# A helical minibinder against ribosomal protein uS4

The target is bacterial uS4, a protein of the small ribosomal subunit.

Target sequence: MMRHTGPKNKISRREAMDLGLKTPGSKSQASLLRRLNVLPGQHGTRGRRKQSERSKQLREKQKLRFIFGITEKQLKGYFQKAMNIKGNTGVLLGQLLEKRLDNVVYRLGFAPTRASARQLVNHGHFTVNGRLMNIPSYKVEINDKIGFRKQKTAKIPYVETSLSSKDTLIPAWVAKEGIAGKLLAEPTSEDIEKQVNLRSVVEYYSR

Starting design, 68 residues: MKFFEGLSKEERKKLIKILYKIVSILDKLKAIIMFEYEGEEYDDDIEELDKLISKVYKLIDEIYDLEE

Here is the predicted structure of the unmutated complex.
């Protein structure tokens, strides 16, 4: 697909750097994404242009990719799978994304962000049903048990902080007991990531 | 890295801070690419940045493994 260039709705390098990306594991990534989506309009400059429905749908799609840390190819793959399943495509797309191993590790509170969870999975810090699983996109199934492969991982400062946090809300579709986790149920439509309008993402790909 | 074994505890803490700053810079570059380009065109470049980020995390893990 040809990229829009020139004075269009491009996010400048300065604006992205000024948004204050924090160390890996920071929840400020959601704040950064939100700031990138709200660009000021200025006459005769790199101001925000009038948003079309296509432009809004594109922004929601890019938000989804950024939040879950996935490529365009991966997101297209999830969309195609969701289309082939009977039901609400947006909810099905969200369920496929929520069941990624990196996301489940995040939802269990084993890591403070999806980005840090992805890195811990990549580096072989977790097991699924007692076996090493280092694939962040691994689809976790109901009754799968998630565990730490090395006890030392729980002592990494950002992991230890996440594990001991009383402010972390563990969703009902997973269960945590110490450093052990389990997927209990399919995430409902209310469990799915709320920062993205999944209907808009589906509409983007349906055009 | 053998270099890490020769560092004091205080020097290791400073190095970990530097390594997290490097990850933050790479994340910023990744975010810029991801938001300026809509299609699959730069998926491979984003994956290369993810590999660099992963390598920096591996160095951080090595430093923590030296602390017993």
């Amino acid at each position: 697909m040809m990229r829009h260039t020139g004075p269009k709705n491009k996010i400048s390098r300065r604006e992205a750097m000024d948004l204050g990306l924090k160390t890996p594991g920071s929840k400020s990534q959601a704040s950064l994404l939100r700031r990138l989506n709200v660009l000021p309009g200025q006459h005769g400059t790199r101001g925000r242009r009038k948003q079309s429905e296509r432009s809004k749908q594109l922004r929601e799609k890019q938000k989804l990719r950024f939040i879950f840390g996935i490529t365009e190819k991966q997101l297209k793959g999830y969309f195609q799978k969701a289309m082939n399943i009977k039901g609400n495509t947006g909810v099905l797309l969200g369920q496929l994304l929520e069941k990624r191993l990196d996301n489940v590790v995040y939802r269990l509170g084993f890591a403070p962000t999806r980005a840090s969870a992805r890195q811990l999975v990549n580096h072989g810090h977790f097991t699924v049903n007692g076996r090493l699983m280092n694939i962040p996109s691994y689809k976790v199934e109901i009754n799968d048990k998630i565990g730490f492969r090395k006890q030392k991982t729980a002592k990494i400062p950002y992991v230890e902080t996440s594990l001991s946090s009383k402010d972390t809300l563990i969703p009902a579709w997973v269960a945590k007991e110490g450093i052990a986790g389990k997927l209990l149920a399919e995430p409902t439509s209310e469990d799915i990531e709320k920062q993205v309008n999944l209907r808009s993402v589906v509409e983007y790909y349906s055009r | 890295m053998k270099f890490f074994e020769g560092l004091s505890k205080e020097e290791r803490k400073k190095l970990i801070k530097i390594l997290y700053k490097i990850v933050s810079i790479l994340d910023k570059l990744k975010a810029i690419i991801m938001f300026e380009y809509e299609g699959e065109e730069y998926d491979d470049d984003i994956e290369e940045l993810d590999k660099l980020i992963s390598k920096v995390y591996k160095l951080i893990d090595e430093i923590y493994d030296l602390e017993e």

All structures and effects described here come from computational prediction, and none has been measured.

The binder meets uS4 through two helices and their connecting loop. On helix 1, Ala31, Met34 and Phe35 gather around target Gln62, Arg65 and Phe66, while Tyr20 rests against target Tyr158. In the loop, the backbones of Tyr37 and Glu38 hydrogen-bond to target Gln62 and Lys61, and Glu40 pairs with target Lys76. Helix 2 runs from Asp43, salt-bridged to target Arg65, past target Gln119 and His123, to Tyr64, which lies against target Ile156 and Pro157.

Each variant is compared with its parent, the best design so far. Edits always refer to the binder.

## 1. p.Glu36Gln

With p.Glu36Gln, predicted binding is unchanged. The pose shifts, but neither the acid nor the amide at this helix 1 position holds a stable contact with the target. The parent stays.

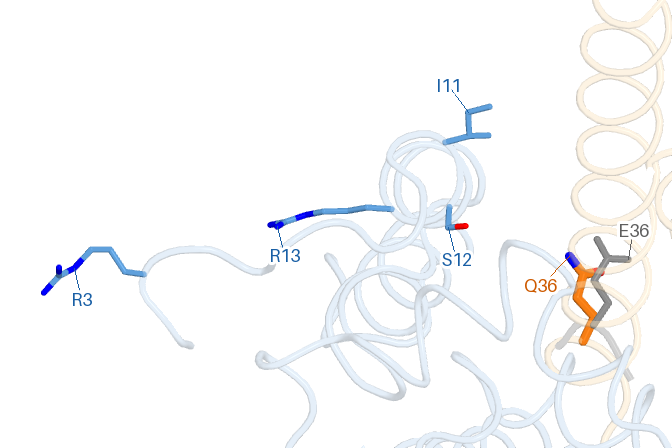
The p.Glu36Gln edit, with the old side chain gray, the new one orange, and target Arg3, Ile11, Ser12 and Arg13 blue. Here and below, any dashes link polar atoms that lie close in one sampled model; the text goes by what most predictions agree on, which may be fewer bonds.

## 2. p.Glu47Asp

The helix 2 edit p.Glu47Asp is predicted to be neutral and is not kept. Glutamate leans on target Thr71, which the shorter aspartate hardly reaches. New contacts from binder Tyr20 to target Pro24 and binder Asp65 to target Lys152 bring no net advantage.

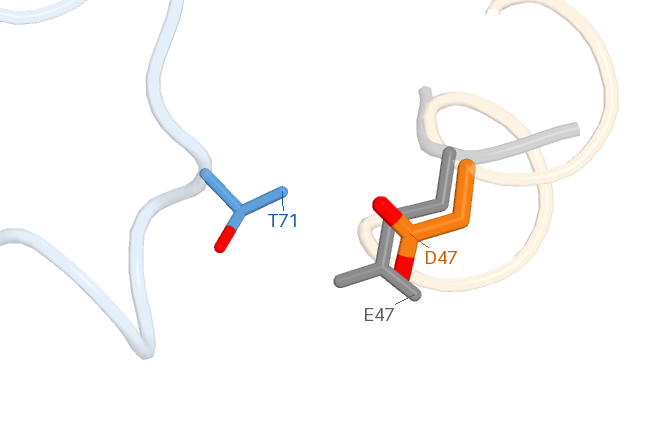
The p.Glu47Asp edit beside target Thr71.

## 3. p.Lys58Thr

Predicted binding holds level with p.Lys58Thr, so the parent stands. Lysine extends from helix 2 to lie against target His123, whereas threonine only grazes it, suggesting that this contact contributes little.

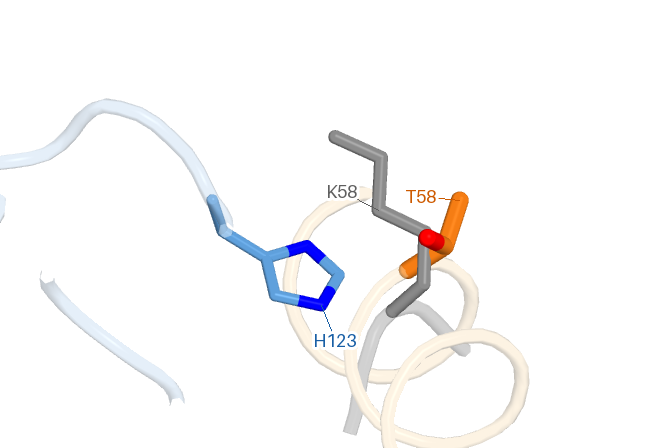
The p.Lys58Thr edit beside target His123.

## 4. p.Asp50Glu

The p.Asp50Glu variant is predicted to bind better and becomes the parent. On helix 2, aspartate scarcely meets target Arg118 and Gln119. In a shifted pose, glutamate forms a salt bridge with the arginine and a hydrogen bond with the glutamine. Since the charge is the same, the gain probably comes from the reach of an extra methylene.

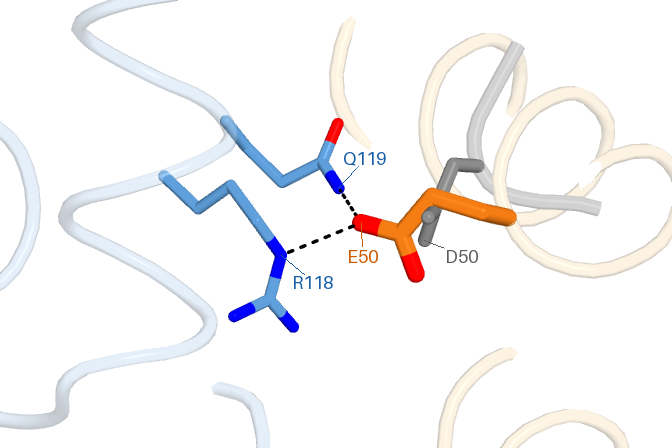
The p.Asp50Glu edit with target Arg118 and Gln119.

## 5. p.Met34Ile and p.Tyr57Lys

Together, p.Met34Ile and p.Tyr57Lys produce a large predicted loss, and the pair is discarded. In the parent, Met34 on helix 1 lies against target Arg65 and Phe66 and makes a backbone hydrogen bond to target Gln62. Tyr57 on helix 2 covers target Gln119. The variant cannot be placed reliably, so its contacts are unknown, and this result alone cannot single out either edit.

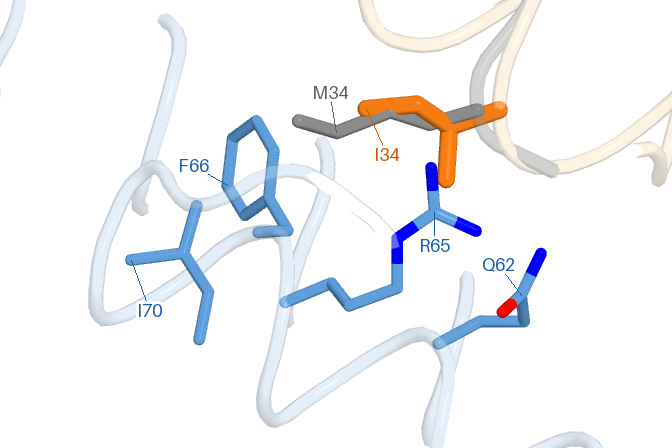
The p.Met34Ile edit, with the variant overlaid on the parent's pose, near target Gln62, Arg65, Phe66 and Ile70.

## 6. p.Asp27Glu and p.Glu36Ser

The helix 1 pair p.Asp27Glu and p.Glu36Ser is expected to enhance affinity, and both are carried forward. Asp27 skims target Ser28 and Leu32, while Glu27 lightly brushes target Leu32, Phe66, Ala115 and Arg118. Glu36 hydrogen-bonds to target His43 in this parent, but Ser36 has no lasting partner. These contacts do not explain the gain, and neither edit can be credited separately.

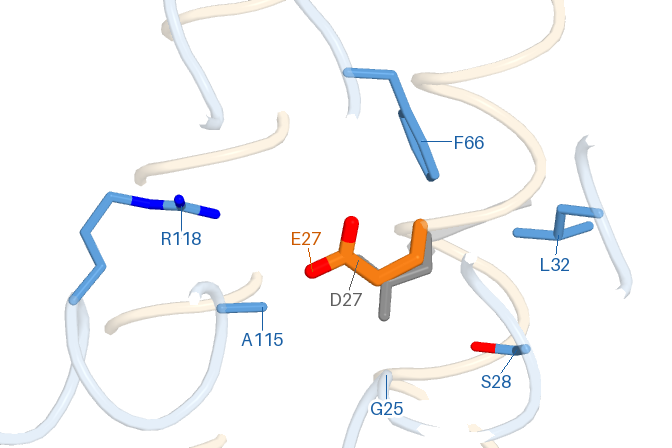
The p.Asp27Glu edit among target Ser28, Leu32, Phe66, Ala115 and Arg118.

## 7. p.Glu38Asp

In the loop, p.Glu38Asp leaves predicted binding unchanged and is not adopted. Aspartate remains against target Leu58 but gives up the backbone hydrogen bond to target Lys61 and a hydrogen bond to target Tyr204. Elsewhere, binder Glu68 comes into contact with target Lys152.

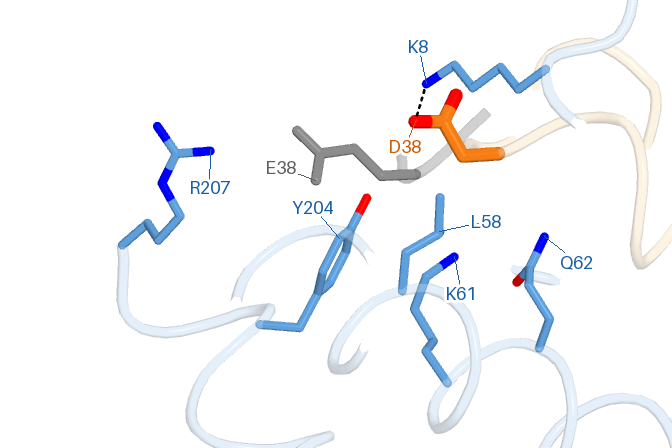
The p.Glu38Asp edit with target Leu58, Lys61, Gln62 and Tyr204.

## 8. p.Ala31Pro

Neither gain nor loss is predicted for p.Ala31Pro, and alanine stays. Proline extends this helix 1 contact from target Phe66 to target Leu32 and Leu33. The pose shifts, and binder Asp65 pairs with target Lys150, but binder Tyr37 and Glu38 lose their hydrogen bonds to the target. These changes may cancel.

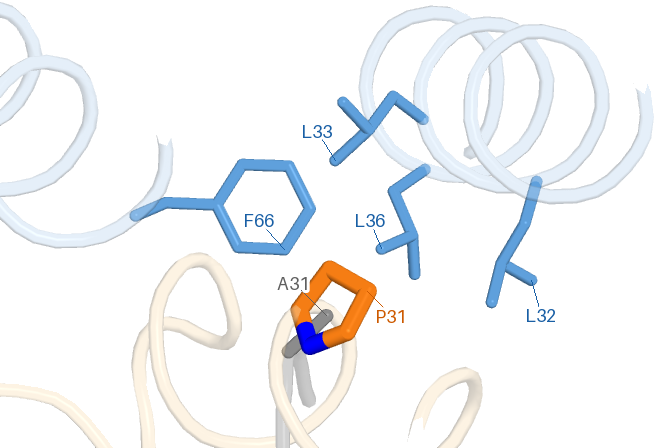
The p.Ala31Pro edit with target Leu32, Leu33, Leu36 and Phe66.

## 9. p.Glu38Ser

The p.Glu38Ser variant is predicted to bind about as well as the parent, which remains. Serine preserves the backbone hydrogen bond to target Lys61 but lets go of target Leu58 and Tyr204. Binder Tyr37 gains a backbone hydrogen bond to target Arg65, while binder Phe35 parts from target Leu33 and Lys63. The long acid at position 38 appears dispensable.

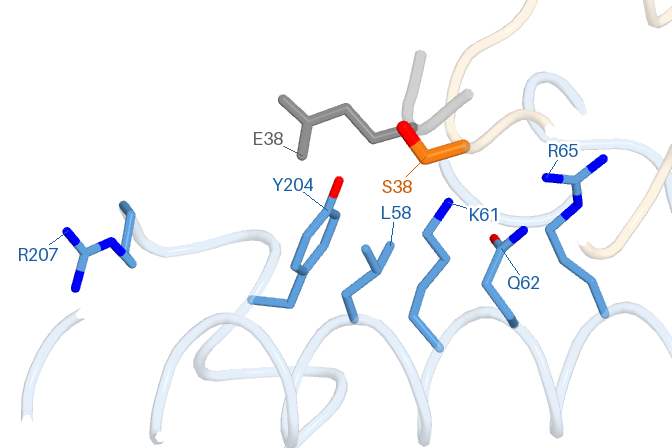
The p.Glu38Ser edit with target Leu58, Lys61, Arg65 and Tyr204.

## 10. p.Lys58Ala

Trimming the side chain with p.Lys58Ala is predicted to be neutral, and lysine is retained. Like threonine, alanine makes only glancing contact with target His123. Neither length nor positive charge seems necessary here.

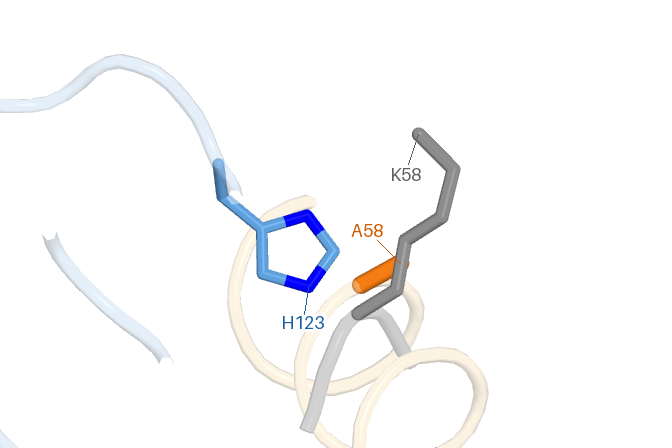
The p.Lys58Ala edit beside target His123.

## 11. p.Glu40Pro

Predicted binding is unaffected by p.Glu40Pro, which is set aside. Proline still touches target Glu72 but loses the contact with target Lys73 and the salt bridge to target Lys76. That loop ion pair may be worth little, as is common where water competes for the charges.

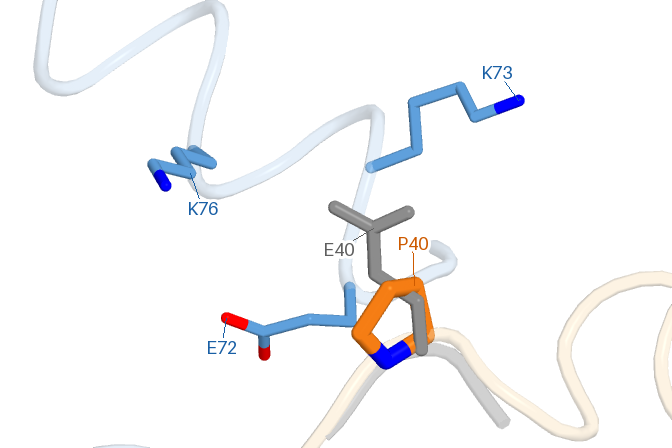
The p.Glu40Pro edit with target Glu72, Lys73 and Lys76.

## 12. p.Asp43Glu

The edit p.Asp43Glu is expected to reduce affinity sharply and is rejected. Asp43 on helix 2 pairs with target Arg65, nestles against target Thr71 and Glu72, and hydrogen-bonds to the backbone of target Glu72 and Lys73. This resembles a cap on the exposed amides at the start of a helix.

Glutamate keeps the salt bridge and reaches target Lys61 and Gln62, but loses the backbone bonds and approaches the like charge of target Glu72. The pose shifts, and although other contacts form, binder Tyr37 and Glu38 lose their hydrogen bonds to the target. The site probably depends on aspartate's shorter geometry.

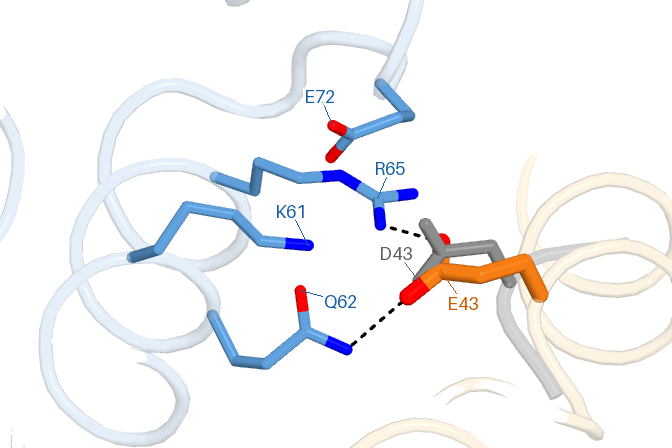
The p.Asp43Glu edit, with the parent overlaid on the new pose, near target Lys61, Gln62, Arg65 and Glu72.

## 13. p.Met34Ile

Predicted binding is improved by p.Met34Ile alone, and this variant becomes the parent. Isoleucine retains the backbone hydrogen bond to target Gln62 and the contacts with target Arg65 and Phe66, and now also fits against that glutamine. Binder Glu40 loses touch with target Lys73. A branched, less flexible side chain may fill the site more snugly. The loss in variant 5 therefore points toward p.Tyr57Lys or the combination, although the parent there is different.

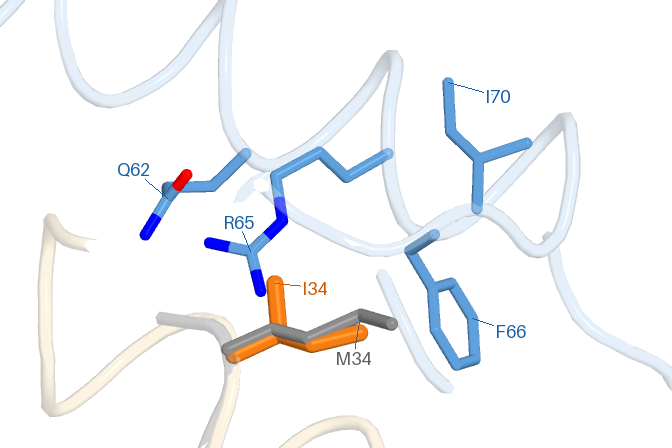
The p.Met34Ile edit with target Gln62, Arg65, Phe66 and Ile70.

## 14. p.Glu38Asp and p.Glu68Gln

Combining p.Glu38Asp with p.Glu68Gln is predicted to be neutral, and neither is kept. In this parent, Glu38 forms a salt bridge with target Arg54. Asp38 pairs instead with target Lys61, losing the backbone bond to it, and nears the like-charged target Glu72. Contacts with target Leu58 and Tyr204 persist. At the binder's C-terminus, Gln68 settles against target Lys152, where glutamate has no stable partner.

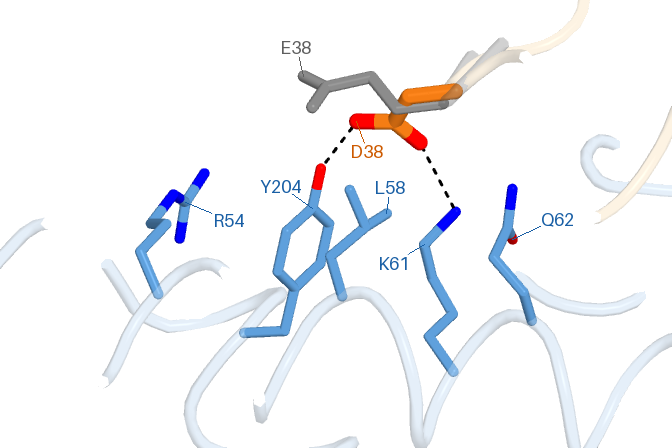
The p.Glu38Asp edit with target Arg54, Leu58, Lys61 and Tyr204.

## 15. p.Glu38Asp

On its own in the current parent, p.Glu38Asp gives no predicted change and is dropped. The salt bridge again moves from target Arg54 to Lys61, and binder Glu40 regains target Lys73, as in variant 14. One basic partner seems to serve about as well as the other.

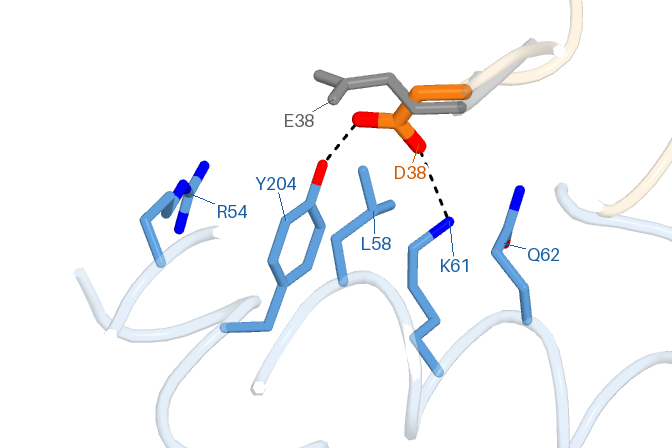
The p.Glu38Asp edit among target Arg54, Leu58, Lys61, Gln62 and Tyr204.

## 16. p.Ser24Ala and p.Glu38Asp

With p.Ser24Ala and p.Glu38Asp, predicted binding is unchanged, and the parent stands. On helix 1, Ser24 has no persistent contact, and alanine merely brushes target Thr23. Despite a shifted pose, Asp38 repeats its contacts from variant 15.

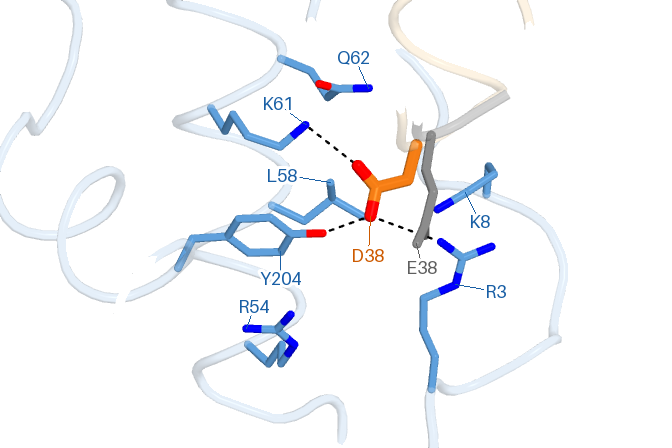
The p.Glu38Asp edit near target Arg54, Leu58, Lys61 and Tyr204.

## The final design

The best design is variant 13, carrying p.Asp27Glu, p.Met34Ile, p.Glu36Ser and p.Asp50Glu. It is predicted to bind far better than the starting design, with a confidently modelled interface.

Final sequence: MKFFEGLSKEERKKLIKILYKIVSILEKLKAIIIFSYEGEEYDDDIEELEKLISKVYKLIDEIYDLEE

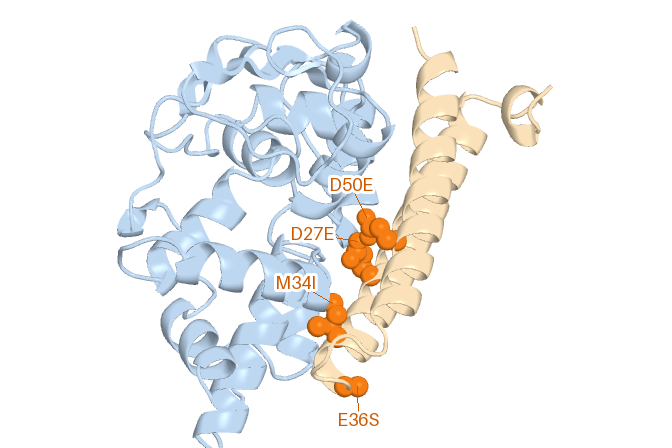
The final complex, with the target pale blue, the binder pale orange, and side chains that differ from the start as orange spheres.

## What uS4 wants from a binder

The predictions favor a hydrophobic face on helix 1, with Ala31, Ile34 and Phe35 around target Phe66, and isoleucine preferred to methionine at 34. Binder Glu27 and Ser36 are favored as a pair, for unclear reasons.

On helix 2, they favor acids of the appropriate length: a short aspartate at 43 for target Arg65 and the backbone of target Glu72 and Lys73, and a longer glutamate at 50 for target Arg118 and Gln119. Binder positions 38, 40, 47 and 58 tolerate the replacements tried, even when contacts are lost.

The predictions argue against lengthening binder Asp43 and, less certainly, against replacing the aromatic binder Tyr57 with lysine.